Interviewer: What surface does this antibody Fv cover on its target, the NIF system FeS cluster assembly NifU C-terminal domain-containing protein from an unclassified Parcubacteria group organism?

The target sequence is: MDMEIKIKDFLEKEVKPMLGFHGGDVEFMSFNDGILKIKLKGACFGCLMSGMTLEGIEEQIRKKIPEVKKVEAI

The starting design is: VH: QVQLLESGGGLVQPGRSLRLSCAASGFTLDDHYMHWVRQPPGKGLEWVSGSSLRGRTTVYADSVKGRFTISRDSAKNSLHLQMNSLRVEDTALYYCAKQPSSDDPELFFRRALDIWGQGTMVTVSS VL: AIRMTQSPSSLSASVGDRVTITCRASQSIYSDLNWYQQKPGKAPNLLIYAADTLASGVPSRFSGSGSGTDFTLTISSLQPEDFATYYCQQTYSDLLTFGGGTKVEIK

Computed backbone of the complex, before any changes:
């Protein structure tokens, strides 16, 4: 299975619902060399999102898709 | 049985240092976000500091930033708070508190403080 | 930091009364609000998370409502064991600020 498809499916089904409480959303940007790059979307989502929240998202992704080694927000 | 037990409090003079410990039992502390919350005598709760999984990121209230350091000891399954340059206004009962496991993502992202210790008292006085 | 204002600071009520406590945020926090109960000499206990969801084991007489800036904790029929101080806490930012607390005294 294409790793990009697996990551996008996880973001859509598991991550987006959790971010919706904050008026937030997430978009897949790239996956290279174990580094997943995402774009955080929503009105003030990125303004109030801290490194702890991004690390929480990374933890959720890595539990299911261990090939993702790091998550970076663009 | 999940428990947190704080220790290391006491009476100290202003400008001195103190190190608090929080021993966790019944769960692996590194798999949880952890926090220190304090309560001055007769007053309300004040969040002090937080530590993400395995201590990768730490955050501090403005009132303690630069003076306090949150850390973990994985071998002892304990959380710590190094408190330097103590002031009279740091006088409080200090609680250690945990967030739910990242295995429960619905509850994990709510940042609830579901288990608290009983606190350790810090008194800063001349 | 996001300021949380609770009111009233204290109240007295009889067993069986409906009690309402309010919490106001200095900016929108959506539904990222938790409520805690603290009895004298004890650590706080989680009552409600995400503004309106009861924590495990919490009696159904407790309920929460609100979103944005204005939030309410309601005790539908006050019991003697509900004598406590109640705190709201915003969880929208990493700086998990608490409200000032509301002390509930039972006549």
């Amino acid at each position: 299975m294409d790793m990009e498809i697996k990551i996008k499916d996880f973001l859509e089904k598991e991550v987006k619902p959790m971010l919706g409480f904050h008026g937030g959303d997430v978009e897949f940007m790239s996956f290279n060399d174990g580094i997943l790059k995402i774009k955080l979307k929503g009105a003030c989502f990125g303004c109030l999102m801290s490194g702890m929240t991004l690390e929480g998202i990374e933890e959720q992704i890595r539990k299911k898709i261990p090939e993702v080694k790091k998550v970076e927000a663009i | 049985q999940v428990q947190l037990l704080e220790s290391g409090g006491g009476l100290v003079q202003p400008g001195r240092s103190l190190r608090l410990s929080c021993a966790a039992s019944g769960f692996t502390l590194d798999d949880h976000y952890m926090h220190w919350v304090r309560q001055p005598p007769g007053k309300g709760l004040e969040w002090v500091s937080g530590s993400s999984l395995r201590g990768r990121t730490t955050v501090y209230a403005d009132s303690v930033k630069g003076r306090f350091t949150i850390s973990r000891d994985s071998a002892k399954n304990s959380l710590h708070l190094q408190m330097n340059s103590l002031r009279v206004e740091d006088t409080a009962l200090y609680y250690c508190a945990k967030q739910p496991s990242s295995d429960d993502p619905e509850l994990f992202f709510r940042r609830a403080l579901d288990i608290w210790g009983q606190g350790t008292m810090v008194t800063v006085s001349s | 930091a996001i300021r949380m204002t609770q009111s009233p600071s204290s109240l007295s009520a009889s067993v069986g009364d409906r009690v309402t406590i309010t919490c106001r945020a200095s900016q929108s926090i959506y539904s990222d609000l938790n409520w805690y109960q603290q009895k004298p000499g004890k650590a706080p206990n989680l009552l409600i998370y995400a503004a309106d969801t009861l924590a495990s084991g919490v009696p159904s007489r407790f309920s929460g409502s609100g979103s944005g800036t204005d939030f309410t904790l309601t005790i539908s029929s006050l019991q003697p064991e509900d004598f406590a101080t109640y705190y709201c806490q915003q969880t929208y930012s990493d700086l998990l600020t608490f409200g000032g607390g509301t002390k509930v005294e039972i006549k």

Designer: A mostly helical patch mixing hydrophobic and charged side chains. All structures and binding outcomes here are computed predictions, not measurements. Binder residues are marked VH or VL, and numbering is sequential along each chain.

Interviewer: I only have budget for improvements. Does VH S to V at position 51, with R to K at position 54, qualify?

Designer: It doesn't; predicted binding is flat. VH position 51 only grazes target M52 either way. The lysine loses arginine's salt bridge to target E59, suggesting that bridge is dispensable.

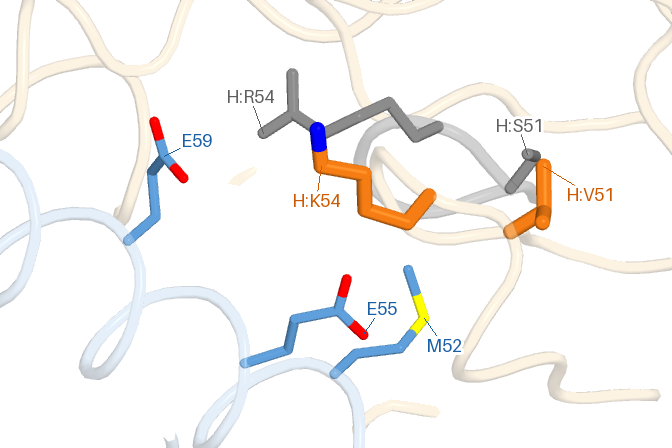
VH S51V and R54K near target M52, E55 and E59, with old side chains gray, new ones orange and target residues blue. Dashes in these pictures mark polar contacts in a single prediction; the text counts only contacts that most of the models share.

Interviewer: Is VH S to V at position 102, with F to Y at position 109, likely to harm binding?

Designer: No, it is predicted to help, and this becomes the working design. In CDR-H3, valine trades serine's hydrogen bonds for packing against target E59, Q60 and K63. Tyrosine keeps a ring against target M18 while adding hydrogen bonds to Q60 and the G56 and I57 backbone. Either mutation could be responsible.

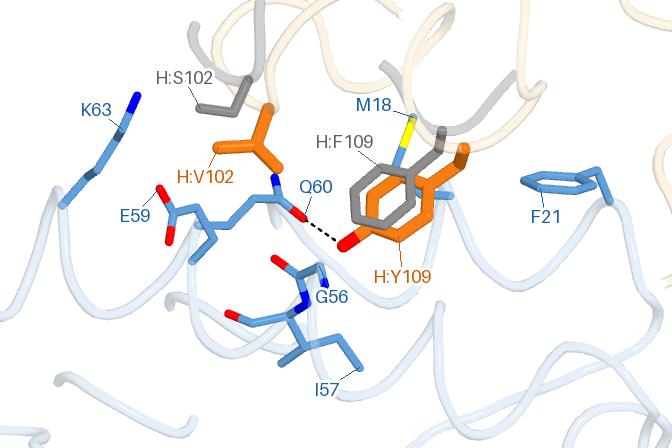
VH S102V and F109Y with target M18, G56, I57, Q60 and K63.

Interviewer: Say what VH R to G at both positions 54 and 111 does to the interaction.

Designer: It loosens the modelled interaction. VH R54 gives up its bridge to target E59, and VH R111 its packing against target M49 and M52. Since the bridge seems expendable, I suspect the lost packing.

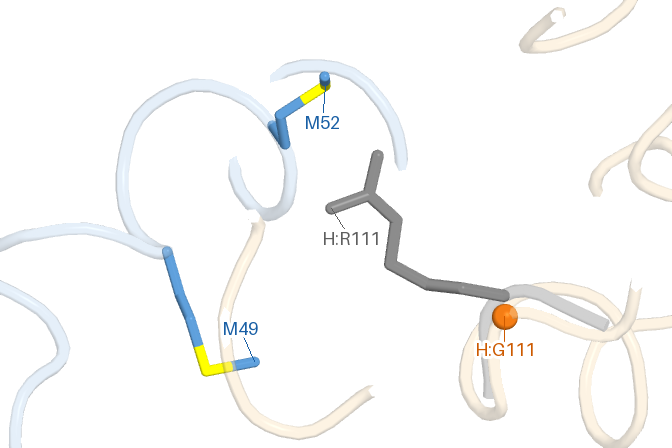
VH R111G beside target M49 and M52.

Interviewer: Does VH Y to E at position 33, with E to S at position 106, push affinity up or down?

Designer: Down, in the prediction. VH E33 still meets target M52 but lacks tyrosine's hydrogen bond to target E55, and may be repelled by that acid. VH position 106 only brushes target M18 in either form.

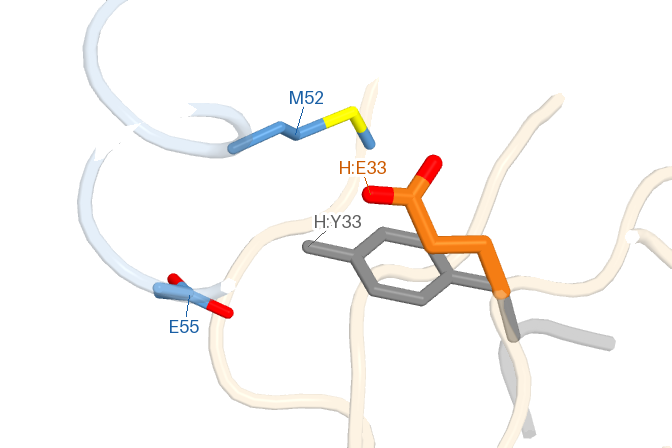
VH Y33E beside target M52 and E55.

Interviewer: What verdict would you give VH R to I at position 54, with VL S to L at position 93?

Designer: Neutral; computed binding is flat. Isoleucine drops the bridge to target E59, and leucine loses serine's contact with target L48. New contacts elsewhere, with target M52 and G56, may compensate.

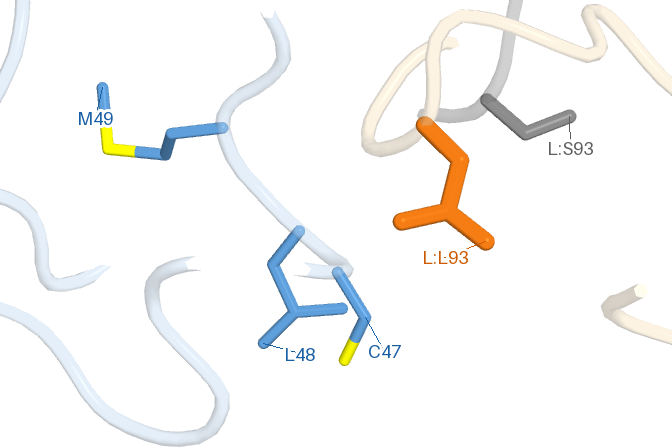
VL S93L near target C47, L48 and M49.

Interviewer: Can VH Y to D at position 109, with VL D to T at position 32, be regarded as beneficial?

Designer: No, it is predicted to be strongly detrimental. VH D109 still reaches target M18 and Q60 but loses the backbone hydrogen bonds and much of the packing. A small acid probably suits this hydrophobic spot poorly. VL T32 also gives up a hydrogen bond to target H22.

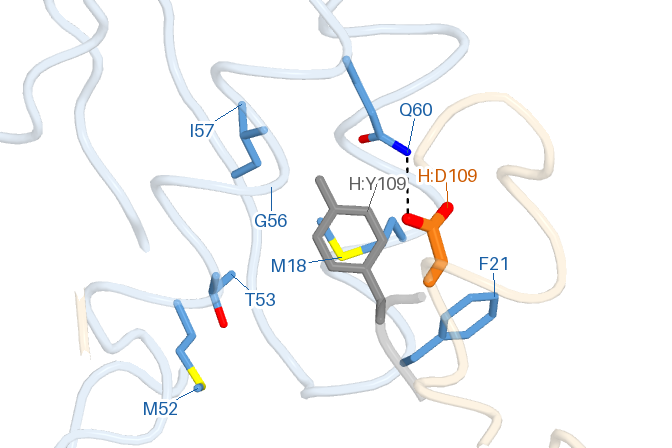
VH Y109D among target M18, F21, G56, I57 and Q60.

Interviewer: Is VL T to P at position 91, with Y to T at position 92, worth my budget?

Designer: No; expected binding stays level. Both CDR-L3 positions only skim the target around M49, before and after, so there seems little to lose.

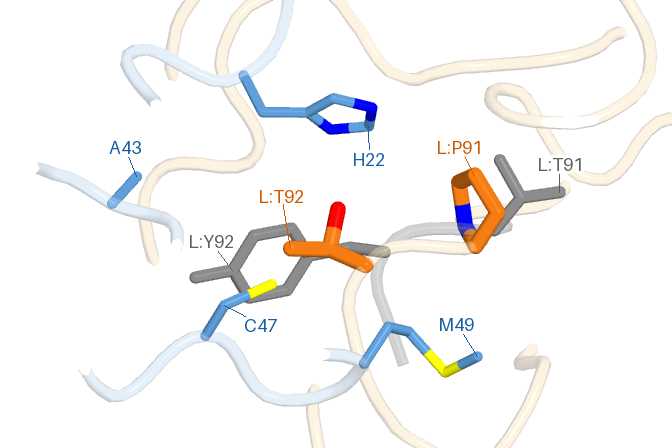
VL T91P and Y92T near target H22, A43, C47 and M49.

Interviewer: Would VH V to T at position 102, with D to N at position 103, be harmful?

Designer: No, the prediction is neutral. Threonine, shaped like valine, still rests against target E59 and Q60. Asparagine replaces the salt bridge to target K63 with a hydrogen bond. The working design stays unchanged.

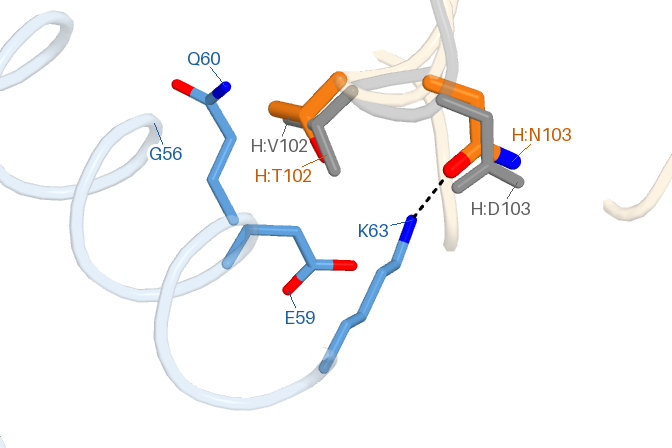
VH V102T and D103N with target E59, Q60 and K63.

Interviewer: What does VH T to N at position 57, with VL D to A at position 32, do?

Designer: It tightens the predicted interaction, and both mutations join the working design. VH N57 just reaches target E55. VL A32 loses the hydrogen bond to target H22 but stays against F21, while VL S31 gains a backbone hydrogen bond with that phenylalanine. Perhaps a small, uncharged residue lets CDR-L1 settle better.

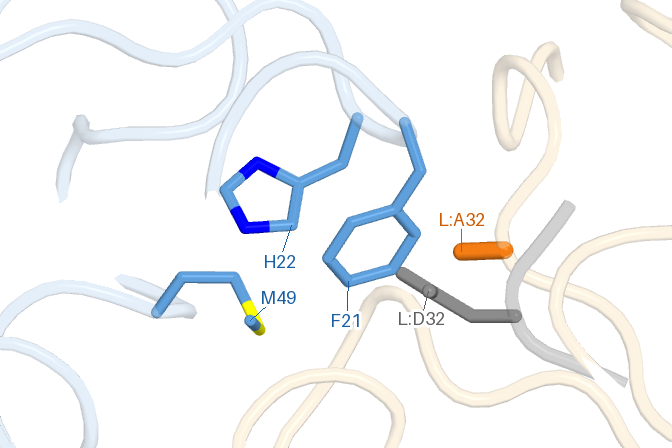
VL D32A beside target F21, H22 and M49.

Interviewer: Which way does affinity go with VH Y to H at position 109 and VL A to K at position 32?

Designer: Sharply down, as modelled. Histidine keeps the hydrogen bond to target Q60 but loses those to the G56 and I57 backbone. Lysine contacts target H22 instead of F21. Both the smaller ring and the bulky charge could contribute.

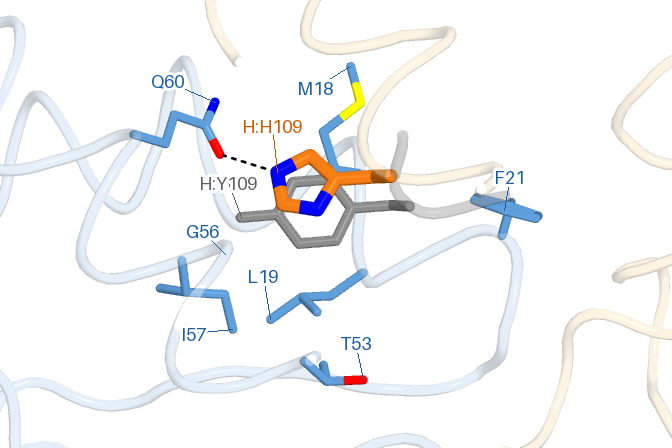
VH Y109H among target M18, L19, G56, I57 and Q60.

Interviewer: Your verdict on VH R to L at position 110, with VL Y to Q at position 92?

Designer: Very favourable; predicted binding rises greatly, making this candidate the working design. Leucine lies against target F21 as arginine does, but offers that ring an uncharged partner. Glutamine adds hydrogen bonds to the side chain and backbone of target H22. I can't separate their contributions.

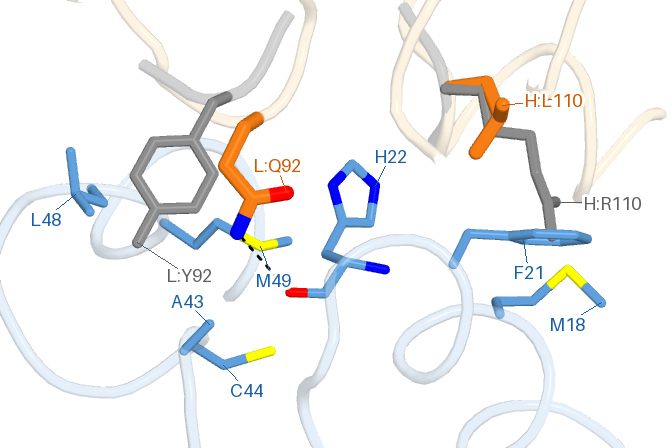
VH R110L and VL Y92Q with target F21, H22 and L48.

Interviewer: Is VH D to E at position 103, with VL D to L at position 94, beneficial?

Designer: No, computed binding weakens. Glutamate preserves the salt bridge to target K63. Leucine touches target M49 and M52, but the backbone hydrogen bond with L48 disappears, which may be the cost.

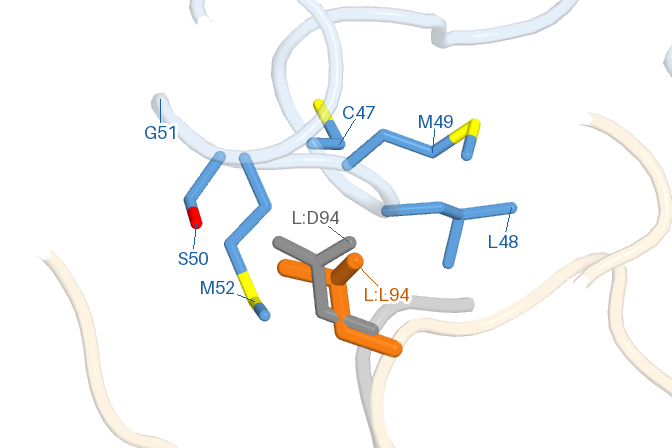
VL D94L beside target L48, M49 and M52.

Interviewer: Does VH N to S at position 57, with VL A to L at position 50, qualify as an improvement?

Designer: It doesn't; predicted binding falls. Serine still bonds to target E55 and leucine still meets target F21, so the direct contacts don't explain it. Crowding is possible, since VL S31 loses its packing against target F21.

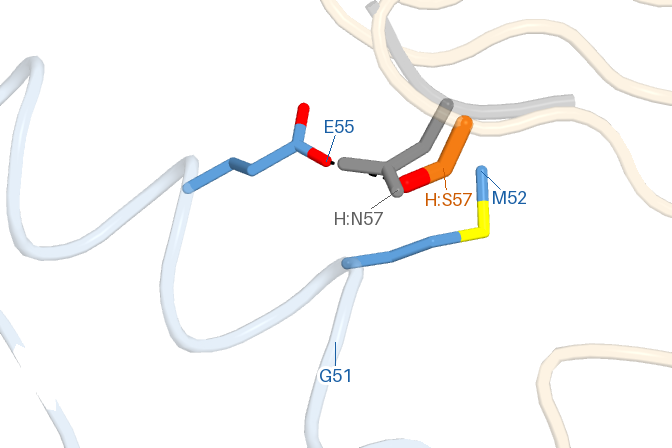
VH N57S near target G51, M52 and E55.

Interviewer: Is harm likely from VH G to I at position 50, with L to H at position 53?

Designer: No, it is predicted to be neutral, and neither is kept. Isoleucine adds packing against target M52, while histidine preserves leucine's contacts with target E55 and E59. Losses elsewhere may offset the gain.

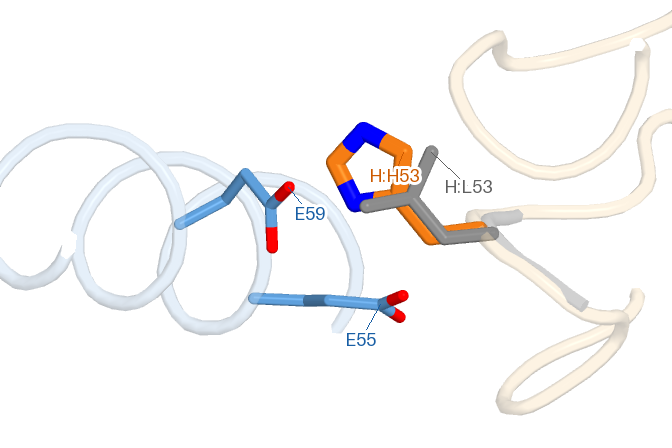
VH L53H beside target E55 and E59.

Interviewer: Say what happens with VH F to G at position 108 and Y to R at position 109.

Designer: The modelled interaction loosens greatly. Neither replacement holds a lasting contact, whereas the two rings cover target M18, L19, G56, I57 and Q60. That suggests they form the interface's core.

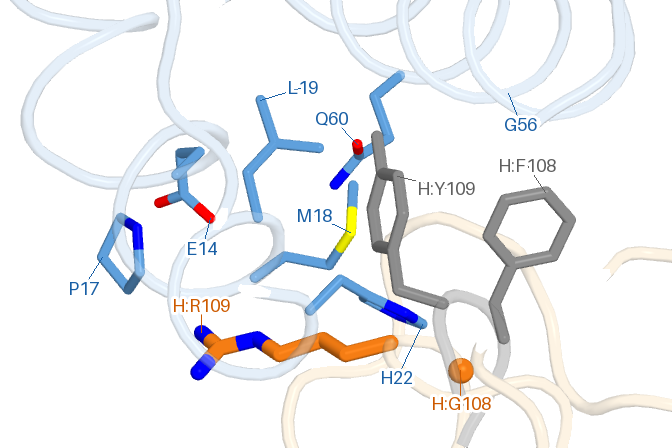
VH F108G and Y109R with target M18, L19, G56 and Q60.

Interviewer: Up or down for VH L to P at position 53, with VL Y to D at position 30?

Designer: Far down in predicted affinity. Proline, which has no amide hydrogen and constrains the loop, loses the backbone hydrogen bond to target E55. Aspartate bonds to the target G23 backbone but lacks tyrosine's reach to A43. Either loss could matter.

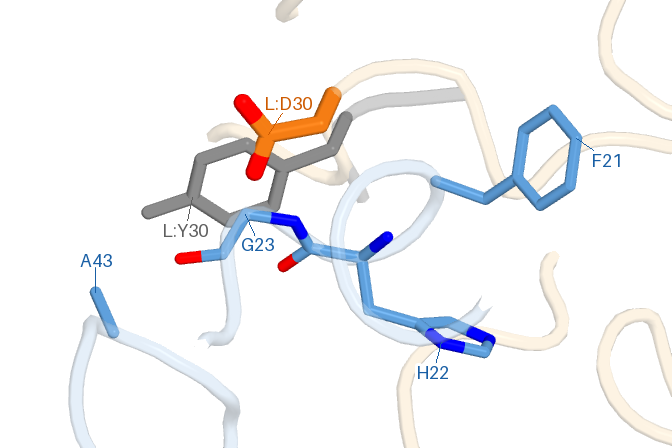
VL Y30D near target H22, G23 and A43.

Interviewer: And your verdict on VH F to S at position 108, with L to G at position 110?

Designer: Very unfavourable; computed binding drops steeply. Serine loses the contact with target G56, and glycine the one with target F21. VH Y109 apparently cannot make up for losing both hydrophobic neighbours.

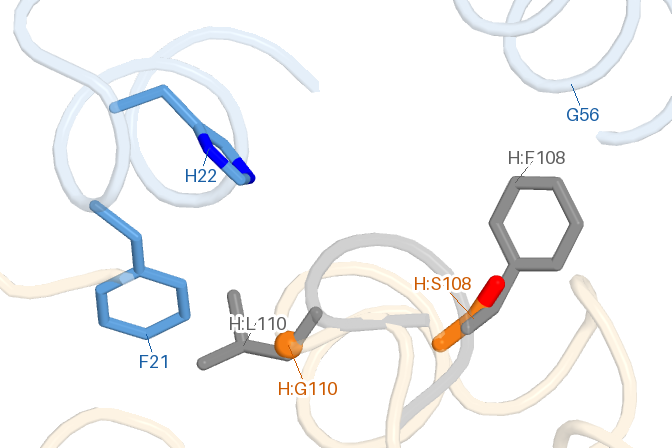
VH F108S and L110G with target F21, H22 and G56.

Interviewer: Which design comes out best?

Designer: The one carrying VH N57, V102, Y109 and L110 with VL A32 and Q92, predicted to bind far better than the start.

Its sequence is: VH: QVQLLESGGGLVQPGRSLRLSCAASGFTLDDHYMHWVRQPPGKGLEWVSGSSLRGRNTVYADSVKGRFTISRDSAKNSLHLQMNSLRVEDTALYYCAKQPSVDDPELFYLRALDIWGQGTMVTVSS VL: AIRMTQSPSSLSASVGDRVTITCRASQSIYSALNWYQQKPGKAPNLLIYAADTLASGVPSRFSGSGSGTDFTLTISSLQPEDFATYYCQQTQSDLLTFGGGTKVEIK

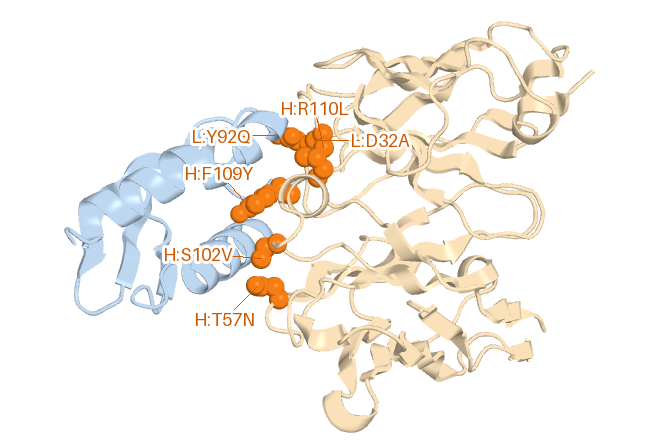
The final complex, with the target pale blue, the binder pale orange and side chains that differ from the start as orange spheres.

Interviewer: What does this target want from a binder?

Designer: The predictions favour a hydrophobic CDR-H3: VH F108 over target G56, VH L110 against target F21, and VH Y109 combining packing with hydrogen bonding around target M18 and Q60. Valine or threonine suits VH position 102. Around target F21 and H22, they favour small VL A32 and A50, aromatic VL Y30 and hydrogen-bonding VL Q92. VH Y33, VH R111 and VL D94 look worth keeping, while VH positions 54 and 103 tolerate losing their salt bridges.

Because the mutations come in pairs, these assignments are inferences. With that caution, the predictions argue against replacing VH Y109 with histidine or a charged residue, shrinking its neighbours, or placing an acid at VH position 33 or proline at VH position 53.